# Recognition of a papain-family peptidase domain by a nanobody

The target, a chordate peptidase C1A papain C-terminal domain-containing protein: MEQAFAYIKDNGGIDTEECYPYRAEVLQRAVGTIGPISVSIDASLASFRHYSHGVYDDPKCSPIKENHGVLAVGYGSSNGSDYWLVKNSWGTEWGMEGYIMMSRNKHNHCGIATAAVYPVV

The starting nanobody: QVQLQESGGGLVQSGGSLRLSCAASRNDVDFIILGWYRQAPGNQRELVASIVLPDYATYVDSVKGRFTISRDIAENTVYLQMNSLNPEDTAVYYCKGYDARDPDGAAYWGKGTQVTVSS

A model of the two together, with the target as the first chain:
């Protein structure tokens, strides 16, 4: 998995829009068919640390930095906003009972689609 | 405008079962997270169980194995099946929901339903 991501990163920039849509679609299918998927995100911003509700969208959140492991448990769309439903590990008092809605289909927000890890059955 | 309505509370003997229901007053809401909370007299309101799209459920340790949260999408209703009840489960039970279509909205709370477990 790391070698495949490293290859993509070296061989044309993994931040291109063509690379991002493909990875997002793969993650969406995996969440929909396998169930919860382990992902890595940039959780370094104060706005993330103090998240309380709504769709999280901070333009400073890096699509490249991956410093926190979380669980993608669902996805949806509402009022034109696509989101991932993510379970954080900071307790049920953080966010919405320990969950966060993270922007989906918006330039790989916080890097959520970059390094997905899920159990093989 | 949108309200959550609990039902199914009441008096039950220790060891008994109850099933709580929580329904939205309108069918055009898109609740992404629904949960059950309870508050015993003199205590803070505490989370009991939550369910997230479509059926990812979590429980606090004190009810794990005894309580089951479930969701009926067609009826837009969430349930809490409570088995093996004991007097420590006596509390007002509240339903809580987050509506994905309300980006500025806080959680919606129901009015609560009393559960009393006699010894």
């Amino acid at each position: 998995m790391e070698q495949a991501f490293a290859y993509i990163k070296d061989n044309g920039g993994i931040d291109t829009e063509e690379c991002y849509p493909y990875r997002a679609e793969v993650l969406q299918r995996a969440v929909g068919t396998i169930g919860p998927i382990s992902v890595s995100i940039d959780a370094s911003l104060a706005s993330f640390r103090h998240y309380s509700h709504g769709v999280y969208d901070d333009p400073k959140c890096s699509p490249i930095k991956e410093n926190h492991g979380v669980l993608a448990v669902g996805y949806g769309s509402s009022n034109g906003s696509d989101y991932w439903l993510v379970k954080n590990s900071w307790g049920t008092e953080w966010g919405m009972e320990g969950y966060i809605m993270m922007s989906r289909n918006k330039h790989n927000h916080c890097g959520i689609a970059t390094a997905a890890v899920y159990p093989v059955v | 405008q949108v309200q959550l309505q609990e039902s199914g509370g009441g008096l039950v003997q220790s060891g008994g079962s109850l099933r709580l229901s929580c329904a939205a007053s309108r069918n055009d809401v898109d609740f992404i997270i629904l949960g059950w909370y309870r508050q015993a007299p003199g205590n803070q309101r505490e989370l009991v169980a939550s369910i997230v799209l479509p059926d990812y459920a979590t429980y606090v340790d004190s009810v794990k194995g005894r309580f089951t949260i479930s969701r009926d999408i067609a009826e837009n209703t969430v349930y809490l099946q409570m088995n093996s009840l004991n007097p420590e489960d006596t509390a007002v039970y509240y339903c809580k929901g987050y509506d994905a279509r309300d980006p500025d909205g806080a959680a919606y709370w129901g009015k609560g339903t009393q559960v009393t477990v006699s010894s």

The site lies on target strands bearing Val73, Leu85, Tyr99 and Met101, bordered by loops carrying Asn79, Met96 and Glu97. It offers nonpolar surface, an acidic side chain and hydrogen-bonding partners. All structures and binding effects here are inferred by computation, not observed. Numbering is sequential along each chain, without an antibody scheme. Each mutant is built on and compared with the baseline, the best design so far.

1. Glycine 105 to valine is predicted to make the binder far more potent. This CDR3 position, which only grazed target His53, now packs against target Gly54 and Met101, probably filling a vacant nonpolar space. Binder Tyr98 and the backbone of binder Asp102 also gain hydrogen bonds, to target Glu97 and Asn79 respectively. The mutant becomes the baseline.

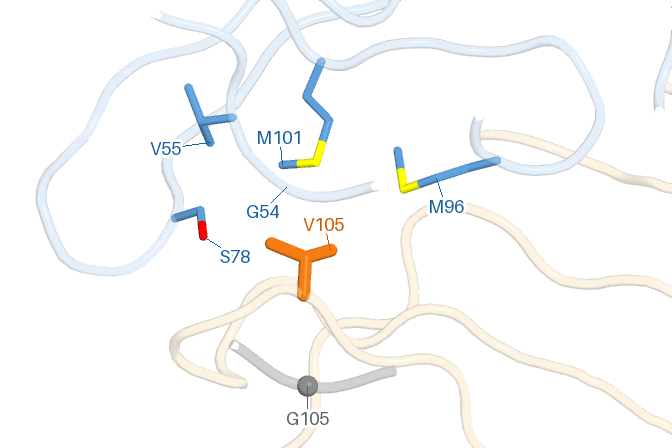
Glycine 105 to valine near target Gly54 and Met101, with the old binder laid onto the new pose (old side chain gray, new orange, target blue). Dashes in these pictures mark polar contacts in a single prediction; the text goes by what most predictions agree on, which may be fewer bonds.

2. For proline 54 to glycine with arginine 101 to lysine, the model indicates improved binding. Binder position 54 has no steady contact in either form, and position 101 keeps its backbone hydrogen bond to target Asn79, so the contacts leave the gain unexplained. Both mutations join the baseline.

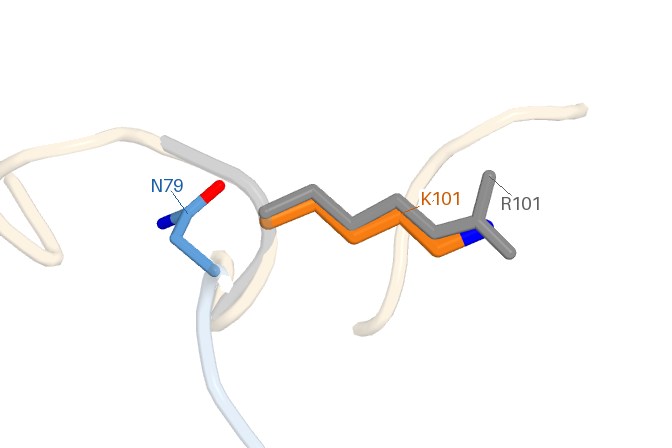
Arginine 101 to lysine beside target Asn79.

3. With leucine 53 to phenylalanine, lysine 96 to glutamate and aspartate 104 to glutamate, the binder is expected to bind far worse. No reliable pose emerges. The original residues packed on target Leu85, formed a salt bridge with target Glu97 and made a backbone hydrogen bond to target His53, respectively. Repulsion between the binder's Glu96 and the target's Glu97 is a plausible cause, as is crowding by the ring. The baseline stands.

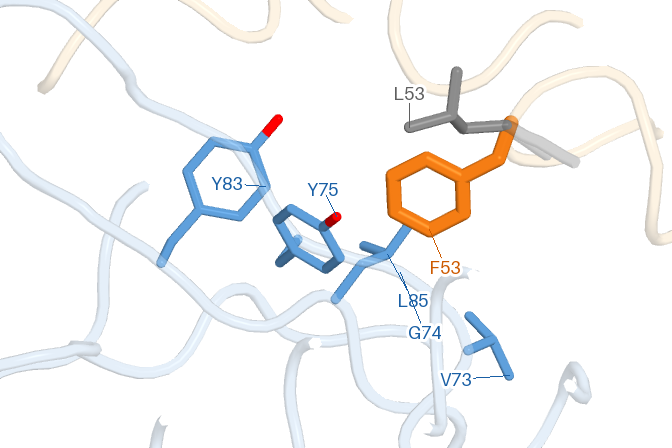
Leucine 53 to phenylalanine near target Tyr83 and Leu85, laid onto the earlier design's pose.

4. Isoleucine 33 to valine, tyrosine 56 to isoleucine and aspartate 104 to asparagine leave predicted potency about equal. The shorter binder Val33 keeps target Met96 but loses Glu97 and Tyr99. Binder Ile56 packs on target Val73, where the tyrosine only brushed Tyr99, and binder Asn104 loses the backbone hydrogen bond to target His53. Gains and losses may cancel, and none is retained.

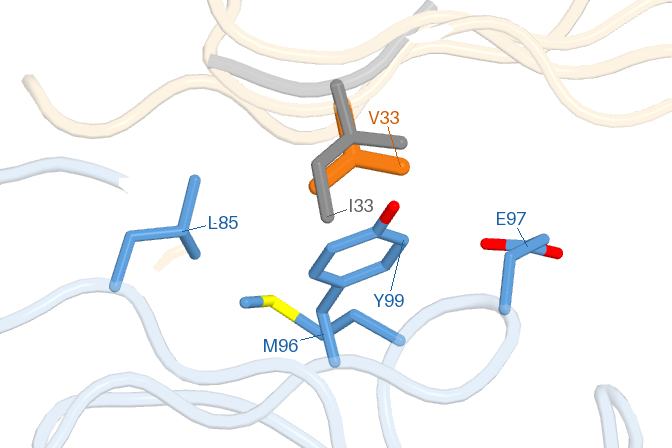
Isoleucine 33 to valine among target Leu85, Met96, Glu97 and Tyr99.

5. Model output for aspartate 30 to isoleucine shows impaired binding. The aspartate only skimmed target Tyr83, and the isoleucine finds no steady partner, although binder Lys96 gains packing on target Glu97. The contacts explain little, but an unburied hydrophobic group may suit this edge poorly. The aspartate stays.

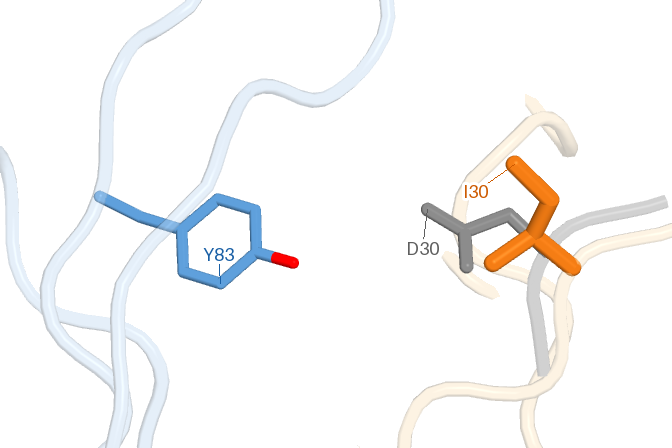
Aspartate 30 to isoleucine near target Tyr83.

6. Carrying isoleucine 33 to leucine, tyrosine 98 to isoleucine and aspartate 104 to lysine, the binder is predicted to bind far worse. Binder Leu33 loses target Met96, Ile98 loses target Glu97, and Lys104 loses target His53. Framework packing on target Thr92 and Glu97 and a backbone bond to target Asn79 also disappear. Despite new contacts with target Gly74 and Tyr83, the fit around the Met96–Glu97 loop seems disturbed. The mutant is dropped.

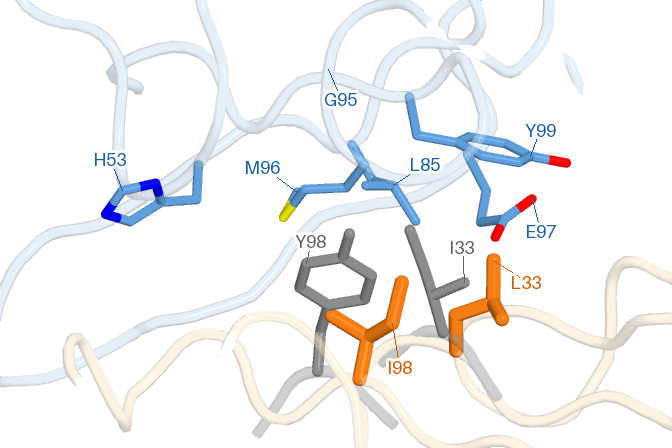
Isoleucine 33 to leucine and tyrosine 98 to isoleucine around target Met96, Glu97 and Tyr99.

7. Isoleucine 32 to valine, leucine 53 to isoleucine and lysine 96 to arginine raise predicted potency. Binder Val32 trades target Met101 for Tyr83 and Leu85, while binder Ile53 extends from target Leu85 to Gly74, Tyr75 and Tyr83. Binder Arg96 gives up the salt bridge to target Glu97 and binder Tyr98 stops packing there, but binder Leu47 and Ser50 gain packing and a hydrogen bond to it. Broader nonpolar coverage of the strands may explain the gain, though no mutation is isolated. All three enter the baseline.

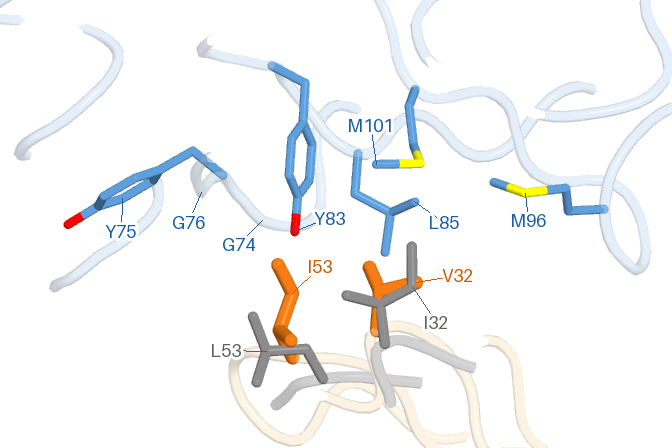
Leucine 53 to isoleucine and isoleucine 32 to valine near target Gly74, Tyr75, Tyr83 and Leu85.

8. For aspartate 104 to glutamine, modelled binding is essentially unaltered. A glancing contact with target His53 and Gly54 becomes a backbone hydrogen bond to His53, while binder Leu47 loses target Glu97. The negative charge appears dispensable, but the baseline is kept.

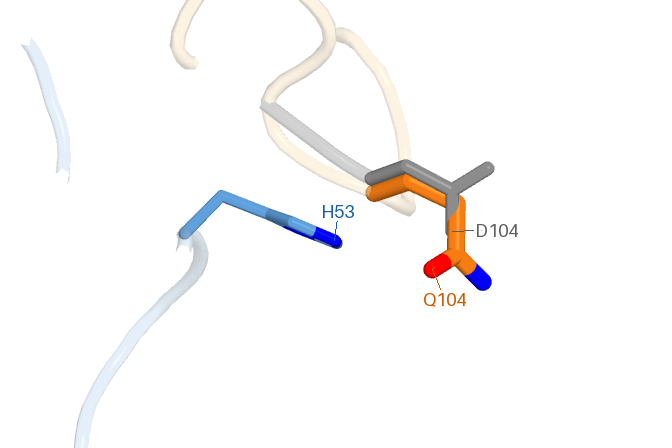
Aspartate 104 to glutamine beside target His53.

9. With isoleucine 33 to threonine and valine 105 to leucine, expected binding is far worse. Binder Ile33 packed on target Leu85, Met96, Glu97 and Tyr99, whereas the smaller, polar threonine only brushes the last three. Binder Leu105 keeps target Gly54 and Met101 but loses Met96. Weakened nonpolar packing probably outweighs the salt bridge that binder Arg96 gains with target Glu97. Neither mutation is kept.

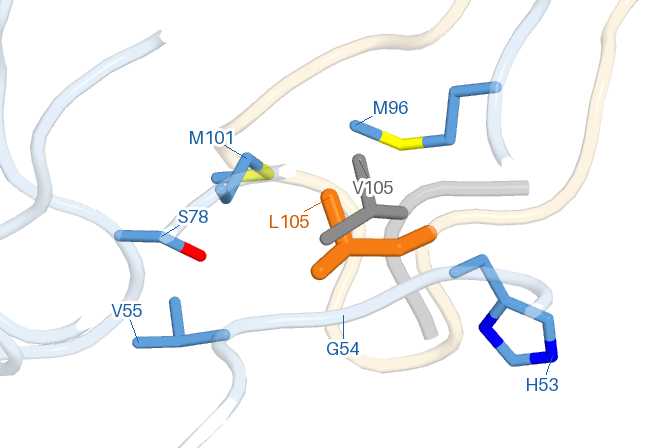
Valine 105 to leucine near target Gly54, Met96 and Met101.

10. Aspartate 30 to serine, glycine 35 to alanine and aspartate 104 to glutamate yield about the same predicted potency. Binder Ser30 loses a faint contact with target Ser77, position 35 still only grazes target Glu97, and binder Glu104 bonds to target His53 through the backbone. Target Glu97 exchanges binder Leu47 and Ser50 for Arg96 and Tyr98, suggesting that it can be satisfied in several ways. The baseline is unchanged.

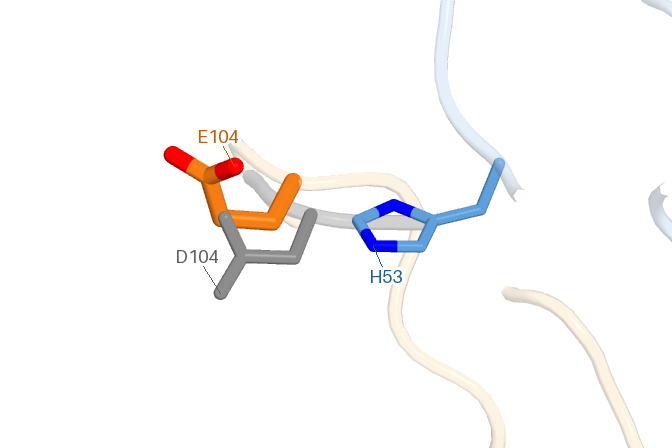
Aspartate 104 to glutamate beside target His53.

11. The model reports little change in binding for alanine 100 to threonine with aspartate 104 to glutamine. Binder Thr100 keeps the backbone hydrogen bond to target Ser78, adds one to Asn79, and packs on Ser78 and Tyr83. Binder Gln104 again bonds to target His53. These additions may merely replace interactions with water, and are not adopted.

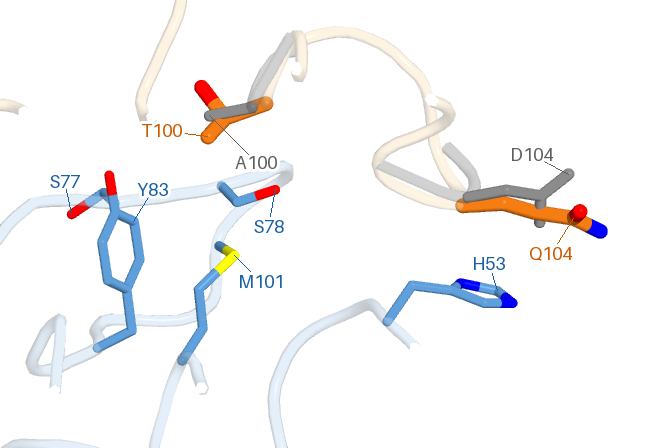
Alanine 100 to threonine and aspartate 104 to glutamine near target His53, Ser78 and Tyr83.

12. With valine 52 to threonine and alanine 57 to threonine, the binder is expected to bind about the same. Binder Thr52 loses target Val73 but holds Leu85 and Tyr99, perhaps because it preserves valine's branched shape. Binder position 57 has no steady contact either way. The baseline remains.

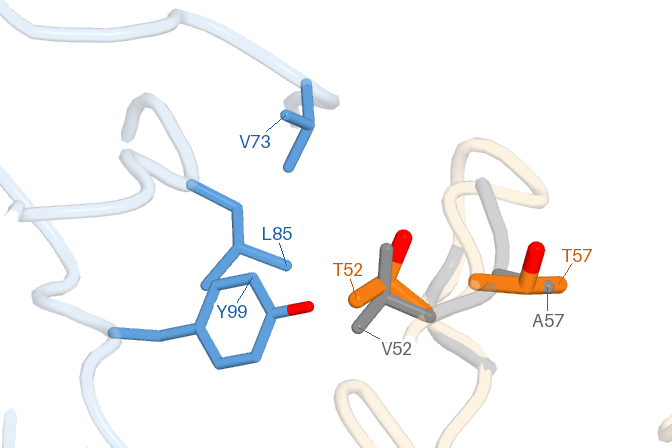
Valine 52 to threonine and alanine 57 to threonine, with target Val73, Leu85 and Tyr99.

13. Valine 32 to arginine, isoleucine 33 to phenylalanine and aspartate 104 to serine make the binder far less potent in prediction. The complex cannot be placed with confidence. Binder Val32 and Ile33 both packed around target Leu85, where a long cation and a rigid ring may not fit, while binder Asp104 was marginal. The mutant is set aside.

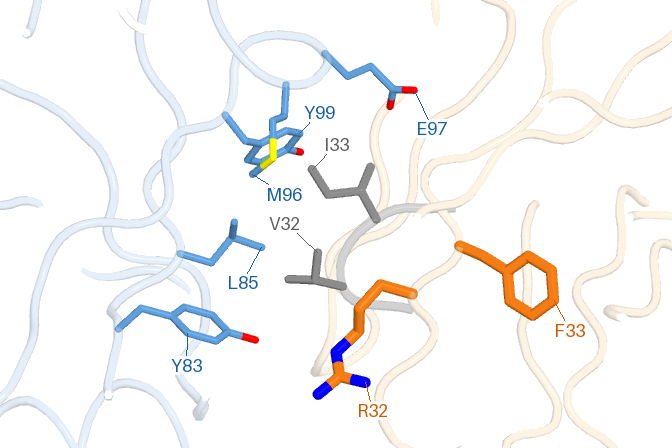
Isoleucine 33 to phenylalanine and valine 32 to arginine near target Tyr83, Leu85 and Met96, laid onto the earlier design's pose.

14. Computed binding for aspartate 104 to leucine is essentially unaltered. Like glutamine, leucine turns a light touch on target His53 into a backbone hydrogen bond, which suggests that the side chain matters little here. The aspartate is retained.

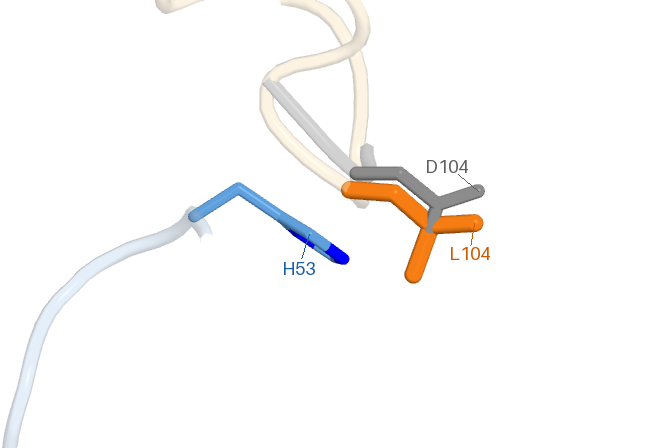
Aspartate 104 to leucine beside target His53.

15. Given threonine 58 to asparagine, alanine 100 to threonine and valine 105 to leucine, the binder is predicted to bind worse. Binder Asn58 turns faint contact into a hydrogen bond with target Tyr99, and Thr100 repeats its extra contacts. Binder Leu105 again loses target Met96, making it a suspect, although it is never tested alone and contacts around target Glu97 also shift. The baseline holds.

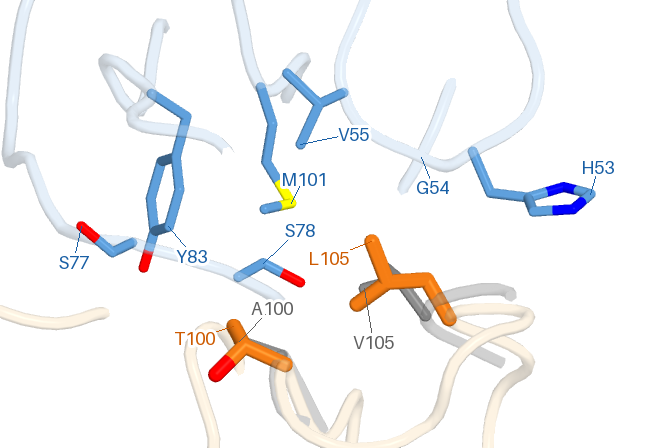
Valine 105 to leucine and alanine 100 to threonine near target Gly54, Ser78, Tyr83 and Met101.

16. Valine 52 to tyrosine sharply lowers predicted potency. The tyrosine still packs on target Leu85 and Tyr99 and adds a hydrogen bond to the latter, but loses Val73. Binder Ile33, Tyr56 and Ala100 lose contacts with target Glu97, Lys87 and Ser78, respectively. Since threonine was tolerated, the ring's bulk probably displaces the binder. The valine stays.

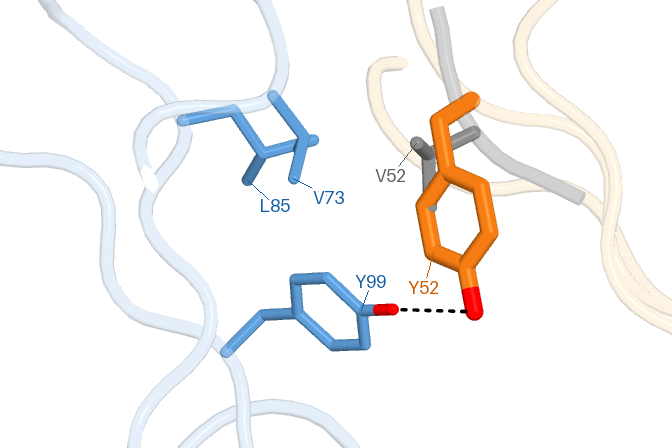
Valine 52 to tyrosine among target Val73, Leu85 and Tyr99.

The best design is mutant 7, with a confidently modelled interface and far better predicted binding than the start. It carries Val32, Ile53, Gly54, Arg96, Lys101 and Val105.

Its sequence: QVQLQESGGGLVQSGGSLRLSCAASRNDVDFVILGWYRQAPGNQRELVASIVIGDYATYVDSVKGRFTISRDIAENTVYLQMNSLNPEDTAVYYCRGYDAKDPDVAAYWGKGTQVTVSS

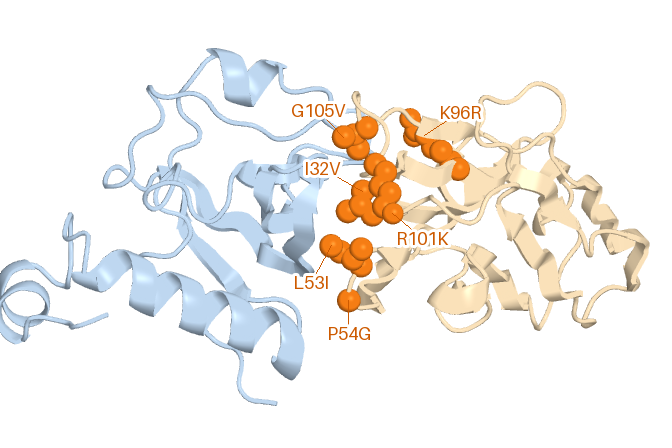
The final complex, with the target pale blue, the binder pale orange and side chains that differ from the start as orange spheres.

The predictions favor compact, β-branched nonpolar side chains at the heart of this interface. Binder Val32, Ile33, Val52 and Ile53 surround target Leu85 and reach Val73, Tyr83, Met96 and Tyr99. Binder Val105, the clearest single gain, covers target Gly54, Met96 and Met101. Binder Tyr56 and Tyr98 add aromatic packing, while Tyr37 and Ser50 hydrogen-bond to target Glu97, with lysine or arginine nearby at binder position 96. The CDR3 backbone engages target Ser78 and Asn79, and binder position 104 accepts varied side chains.

The predictions disfavor tyrosine at binder position 52 and isoleucine at 30. On the weaker evidence of combined mutations, they also argue against arginine at 32, leucine, threonine or phenylalanine at 33, phenylalanine at 53, glutamate at 96, isoleucine at 98 and leucine at 105. Extra hydrogen bonds do not reliably improve predicted binding, and close nonpolar fit appears to matter more.